# Designing a minibinder for a YdhG-like protein

The starting design is a 64-residue minibinder that lays a helix and a strand against a YdhG-like domain-containing protein from Jejuia pallidilutea. Every structure and binding outcome here is a computational prediction, with no assay behind it.

Target sequence: MDKQRKPLSTKKPPIPSKDHKVIEDWMTNRIMPEIKPMIKEIDSLIHNSISNLNYAVKWGNAYYGTNELGWLIEVAAYDVSANIVFLNGADFEC

Starting binder: MKFIIKIDAKDEDASEKFKKLITKIALKIVEKFFSFSVSKEVKKKIKELVKNGYSKITIEILIN

Modelled complex:
Amino acid sequence: MDKQRKPLSTKKPPIPSKDHKVIEDWMTNRIMPEIKPMIKEIDSLIHNSISNLNYAVKWGNAYYGTNELGWLIEVAAYDVSANIVFLNGADFEC
Amino acid sequence: MKFIIKIDAKDEDASEKFKKLITKIALKIVEKFFSFSVSKEVKKKIKELVKNGYSKITIEILIN
Repeated sequence: MDKQRKPLSTKKPPIPSKDHKVIEDWMTNRIMPEIKPMIKEIDSLIHNSISNLNYAVKWGNAYYGTNELGWLIEVAAYDVSANIVFLNGADFEC
Repeated sequence: MKFIIKIDAKDEDASEKFKKLITKIALKIVEKFFSFSVSKEVKKKIKELVKNGYSKITIEILIN
């Protein structure tokens, strides 16, 4: 079939949290010092722009979503770069 | 700080609510990290992609 990674079932979806601490811990513990300032700015822009966010960390990446629209934004942090991926509403799973 | 934008074409369909939201956020990110002249051109491209139904857009930002 393909490489589809659509775990829209109970298998491996990001588990949503209303607590921004999951992102704060990820920024503290999982990303390189050089990229931290940029990631903090991206995080601030996202959660100041969207109300009632759900947060998750999965596969080393940060996820931002809403109950209504699902997972909207993935942020990947690398040594000297950041990728911001706007997703088309992947479903939440518990 | 050095910026590279990669905008990937994805789905044909995106909800209007999703389009509105990603446009808002993407434009804010572009305004934050890019110069005025670069921001103007990049914002135009993002709006075109969203209008044409692309549902997955990647912005890559590099530091020096």

The binder's second strand pairs with the target's strand through backbone hydrogen bonds to Val80, Ala82, Ile84 and Phe86. Its first helix covers a hydrophobic stretch of the target that includes Met38, Ile50, Leu72 and Phe86. Each design below adds substitutions to the current lead, the best binder up to that point.

## The first helix and its neighboring strand

Phe18Ile changes a residue early in the binder's helix, where the ring touches the target's Leu72, Leu87 and Asn88. This design is predicted to outperform the start and becomes the current lead. Ile18 keeps Leu72 and trades the other contacts for the target's Leu69, suggesting that a compact aliphatic side chain fits these leucines better.

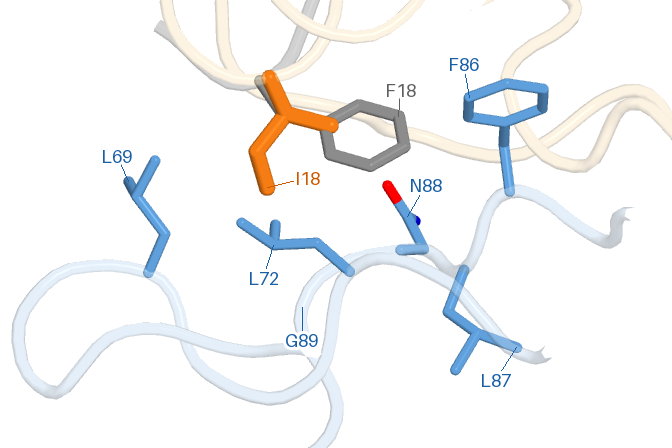
Phe18Ile near the target's Leu69, Leu72, Leu87 and Asn88, with the old side chain gray, the new one orange and target residues blue. Throughout, dashed lines are the polar contacts of just the one model drawn; only those that persist from model to model count as bonds in the text.

Next come Ala26Val, where the helix meets the target's Phe86, and Lys56Leu, where the strand meets its Val85. Predicted binding deteriorates sharply. Val26 still touches Phe86, but Leu56 finds no steady partner, the binder shifts, and its Ile57 loses the backbone hydrogen bond to Phe86. Crowding by valine is one possible cause, though either substitution could be responsible.

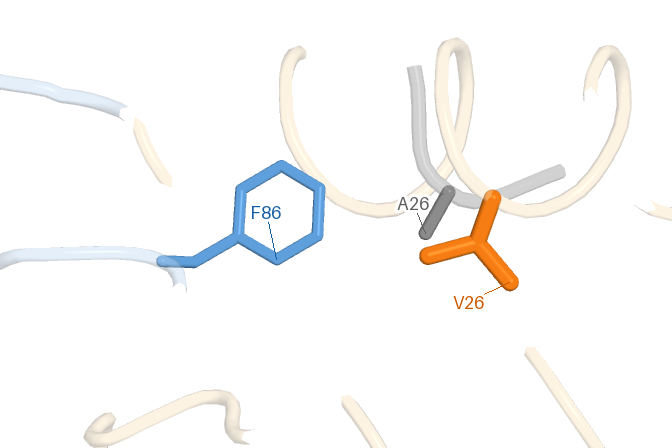
Ala26Val beside the target's Phe86.

Ile25Leu alters a helix residue nestled among the target's Ser49, Ile50, Ile73 and Phe86, while Thr58Val alters a strand residue against its Val85. In the model, this sequence binds more loosely. Leu25 exchanges Ser49 and Ile50 for the target's Ile46, and Val58 adds its Asn83. The binder's Ile59 and Ile61 both lose the target's Ile84, which may outweigh the new contacts.

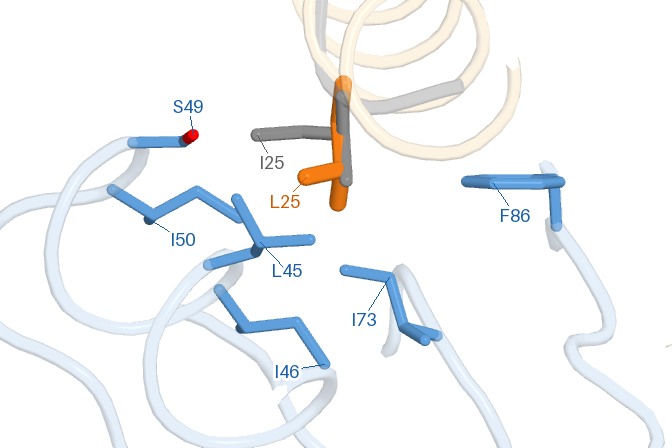
Ile25Leu among the target's Ile46, Ser49, Ile50, Ile73 and Phe86.

Ile25Val revisits that pocket, together with Leu62Gln, where the binder's strand touches the target's Ser81. With both in place, affinity is expected to be higher, and this becomes the current lead. Val25 retains Ile50, Ile73 and Phe86, and Gln62 stays against Ser81. The pocket may prefer a side chain branched near the backbone, and polar glutamine may suit serine, but the credit cannot be divided.

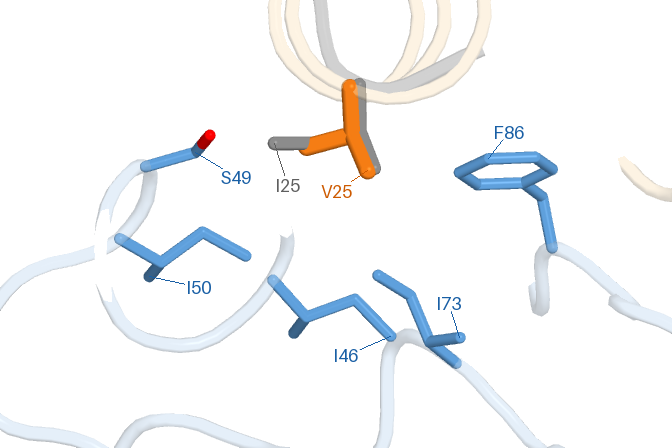
Ile25Val near the target's Ile50, Ile73 and Phe86.

## The paired strand and the start of the helix

Val42Ala trims a residue in the binder's second helix with no steady target contact, and Lys56Asp replaces the lysine against the target's Val85. The result is a predicted loss of affinity. Ala42 also stays clear of the target, while Asp56 gives up Val85 and makes a backbone hydrogen bond to the target's Phe86. That bond does not appear to compensate for the substitutions.

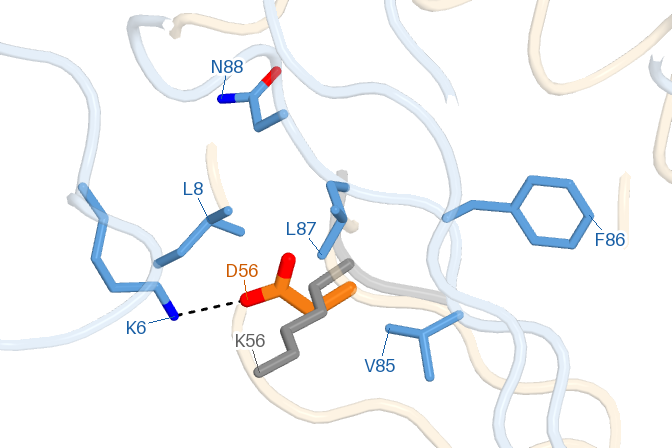
Lys56Asp near the target's Val85, Phe86, Leu87 and Asn88.

Lys56Asp is now paired with Ile61Val, which shortens a strand residue touching the target's Met38 and Ile84. This design is computed to underperform the current lead by a wide margin. Asp56 behaves as before. Val61 keeps Met38 and its backbone bond to the target's Ala82 but no longer reaches Ile84, so looser packing may contribute.

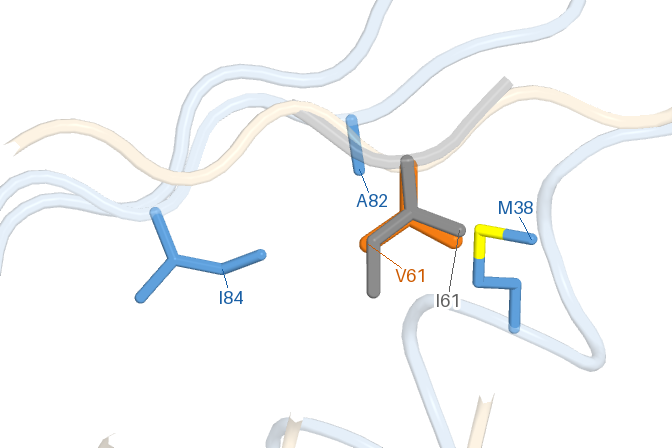
Ile61Val with the target's Met38, Ala82 and Ile84.

Glu12Ser changes a binder loop residue with no steady contact. Lys17Glu reverses a helix charge that forms a salt bridge with the target's Glu68 and lies against its Leu69. Predicted binding improves, making this the current lead. Ser12 grazes the target's Asn88, and Glu17 keeps Leu69 but loses the salt bridge. The contacts do not explain the gain, although that bridge looks dispensable.

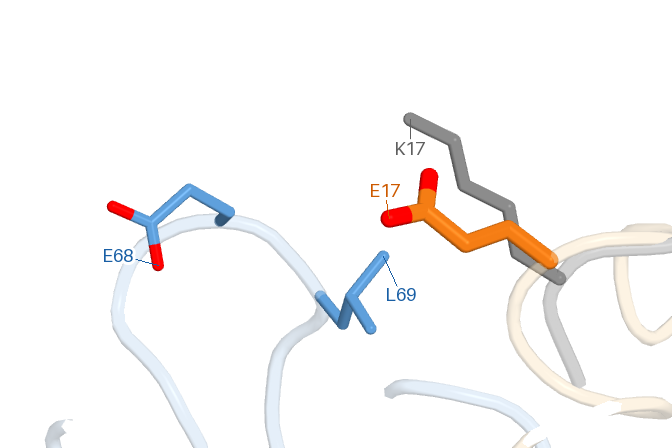
Lys17Glu beside the target's Glu68 and Leu69.

Lys56Asp then appears alone, replacing a lysine that now only brushes the target's Val85 and Phe86. The sequence is predicted to bind far more loosely. Asp56 makes faint contacts with the target's Phe86, Leu87 and Asn88, and the binder's Ser12 gains a hydrogen bond to Asn88. This isolates the substitution as costly, yet the contacts offer little reason. Lysine's charge or its compatibility with a strand may matter.

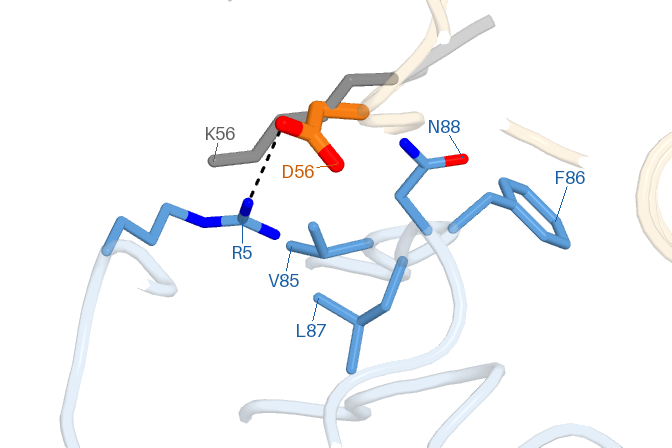
Lys56Asp with the target's Arg5, Val85, Phe86, Leu87 and Asn88.

## Around the target's Phe86 and Met38

Ala26Gly removes the helix methyl group resting on the target's Phe86, and Ser55Asn changes a loop residue that skims the same ring. With these substitutions, affinity is expected to be much lower. Asn55 meets the target's Asn88, but Gly26 hardly reaches Phe86, and the binder's Ile57 loses its packing against that ring. Since designs with glycine and valine both fare badly, alanine may be the size that fits, although neither is tested alone.

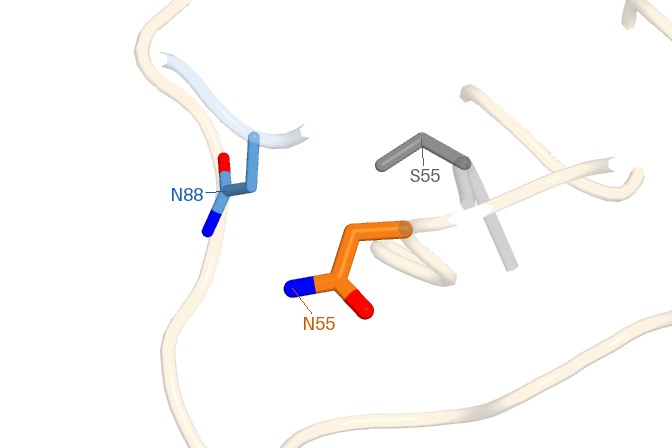
Ser55Asn beside the target's Asn88.

Phe3Tyr adds a hydroxyl to a ring on the binder's first strand that touches the target's Met38. Ile61Val accompanies it, at the residue spanning Met38 and the target's Ile84. The pair brings a predicted affinity loss. Tyr3 keeps Met38, while Val61 again falls short of Ile84, making it the more visible suspect.

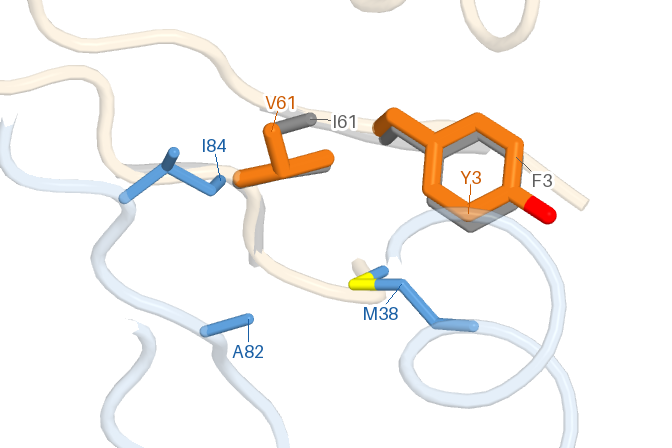
Ile61Val and Phe3Tyr with the target's Met38, Ala82 and Ile84.

Lys6Thr changes a first-strand residue with no steady contact, and Glu60Gln neutralizes a second-strand residue against the target's Asn83. This design is predicted to roughly match the current lead, which stays in place. Thr6 remains off the interface, and Gln60 adds a hydrogen bond to Asn83. Such a bond may be worth little if water can satisfy the same groups.

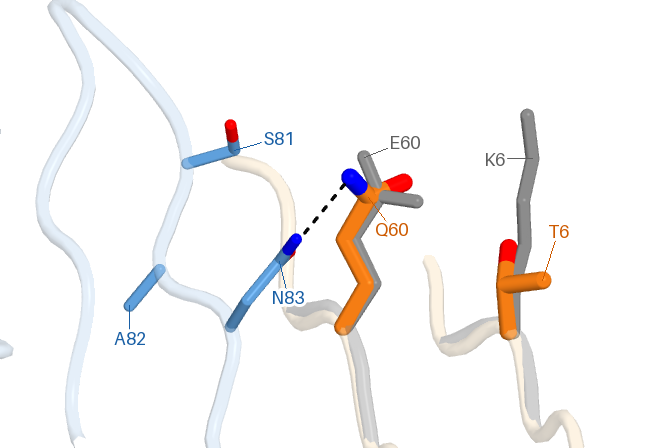
Glu60Gln and Lys6Thr with the target's Ser81, Ala82 and Asn83.

Lys56Asp and Ile61Val return on the current lead, where the lysine grazes the target's Val85 and Phe86 and the isoleucine touches its Met38 and Ile84. Modelled binding deteriorates greatly. Asp56 has only a faint contact with Phe86, and Val61 loses Ile84. Aspartate alone carries a large penalty, so this says little about valine.

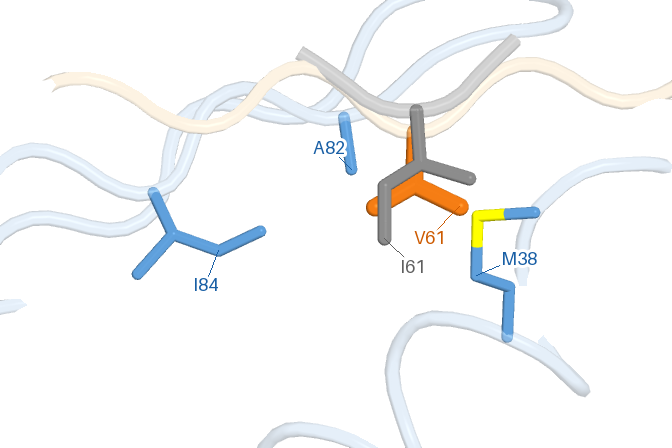
Ile61Val near the target's Met38, Ala82 and Ile84.

## Along the helix and toward the strand's end

Phe33Ile replaces the helix ring covering the target's Met38, Glu41 and Ile42, while Gln62His changes the strand residue against its Ser81. The sequence is computed to bind much more loosely. His62 keeps Ser81, but Ile33 loses Glu41, and the binder's Lys24 loses its hydrogen bond to the backbone of the target's Ser49. A broad ring may seat the helix better, though histidine could share the blame.

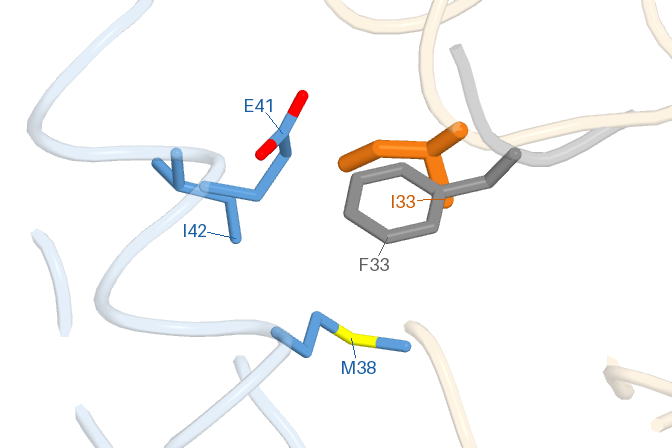
Phe33Ile against the target's Met38, Glu41 and Ile42.

Glu60Gln and Ile61Val change adjacent strand residues, one facing the target's Asn83 and the other its Met38 and Ile84. Once both are present, affinity is expected to be lower. Gln60 bonds to Asn83 again, but Val61 and the binder's Ile59 both lose Ile84. Because Glu60Gln appeared in a neutral design earlier, the shorter valine is the likelier cause.

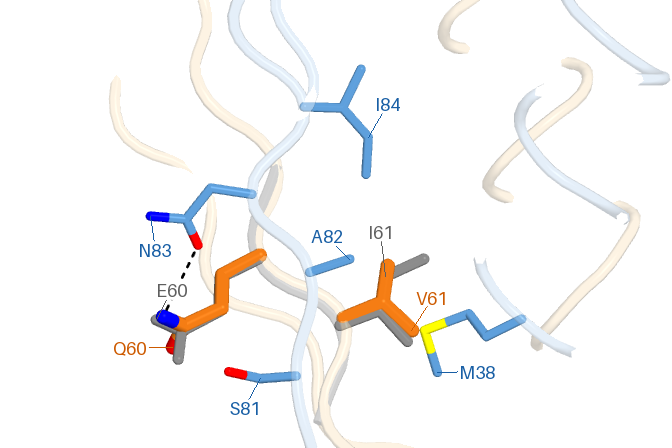
Ile61Val and Glu60Gln with the target's Met38, Ala82, Asn83 and Ile84.

Ile29Leu reshapes a helix residue touching the target's Ile84, and Lys56Pro replaces the lysine brushing its Val85 and Phe86. The pair gives a large predicted affinity loss. Leu29 adds the target's Ile42 and Leu45, and Pro56 rests against Val85, but the binder's Phe3 and Ile59 lose the target's Met38 and Ile84, respectively. Proline's constrained backbone may disturb the strand, though its effect is not isolated.

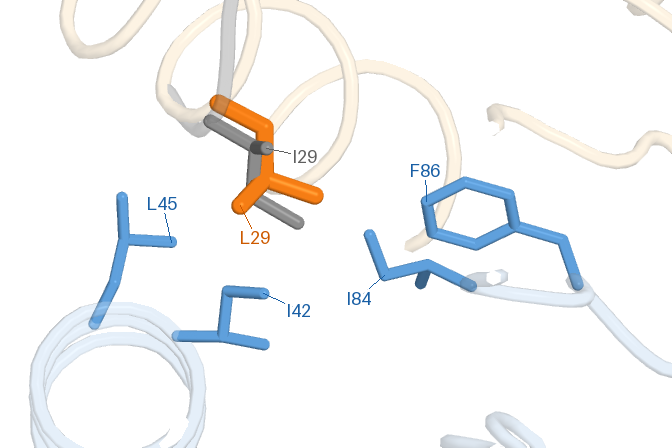
Ile29Leu among the target's Ile42, Leu45, Ile84 and Phe86.

Ile18Trp enlarges the helix residue against the target's Leu69 and Leu72, and Phe33Lys puts a charge in place of the ring over its Met38, Glu41 and Ile42. This design is predicted to fall far short of the current lead. Trp18 leaves both leucines for the target's Leu87 and Asn88, hydrogen bonding to the Leu87 backbone. Lys33 forms a salt bridge with Glu41 as the binder's Lys32 loses its own. The new polar contacts seem a poor trade for hydrophobic packing at both sites.

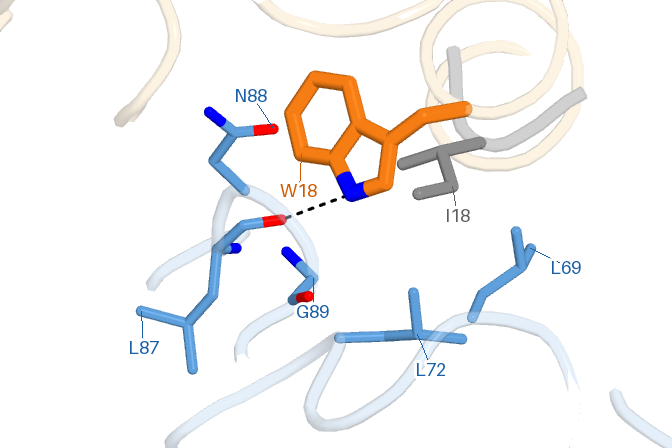
Ile18Trp near the target's Leu69, Leu72, Leu87 and Asn88.

## What the target wants from a binder

The best design carries Glu12Ser, Lys17Glu, Phe18Ile, Ile25Val and Leu62Gln. It is predicted to bind far better than the start, with a confidently modelled interface.

Final binder: MKFIIKIDAKDSDASEEIKKLITKVALKIVEKFFSFSVSKEVKKKIKELVKNGYSKITIEIQIN

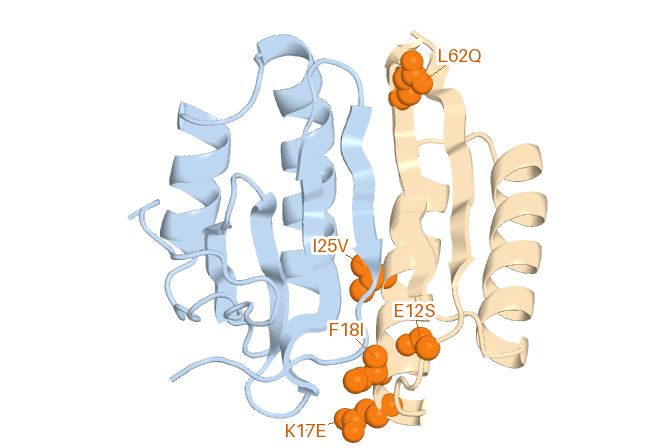
The final complex, with the target pale blue, the binder pale orange and side chains that differ from the start as orange spheres.

The predictions favor a binder strand that pairs with the target from Val80 to Phe86, using isoleucines at binder positions 57, 59, 61 and 63. Position 61 appears to need enough length to reach the target's Ile84. Glutamine is accommodated at 62, and either glutamate or glutamine at 60.

On the binder's helix, the best-supported choice is isoleucine at 18, against the target's Leu69 and Leu72. Evidence from paired substitutions also favors valine at 25, alanine at 26 beside the target's Phe86, and phenylalanine at 33 over its Met38 and Ile42. Isoleucine at 29 completes this hydrophobic face.

The predictions favor keeping the binder's Lys56 despite its light contacts, and above all avoiding aspartate there. They also discourage large aromatics at 18 and giving up hydrophobic packing for an extra hydrogen bond or salt bridge.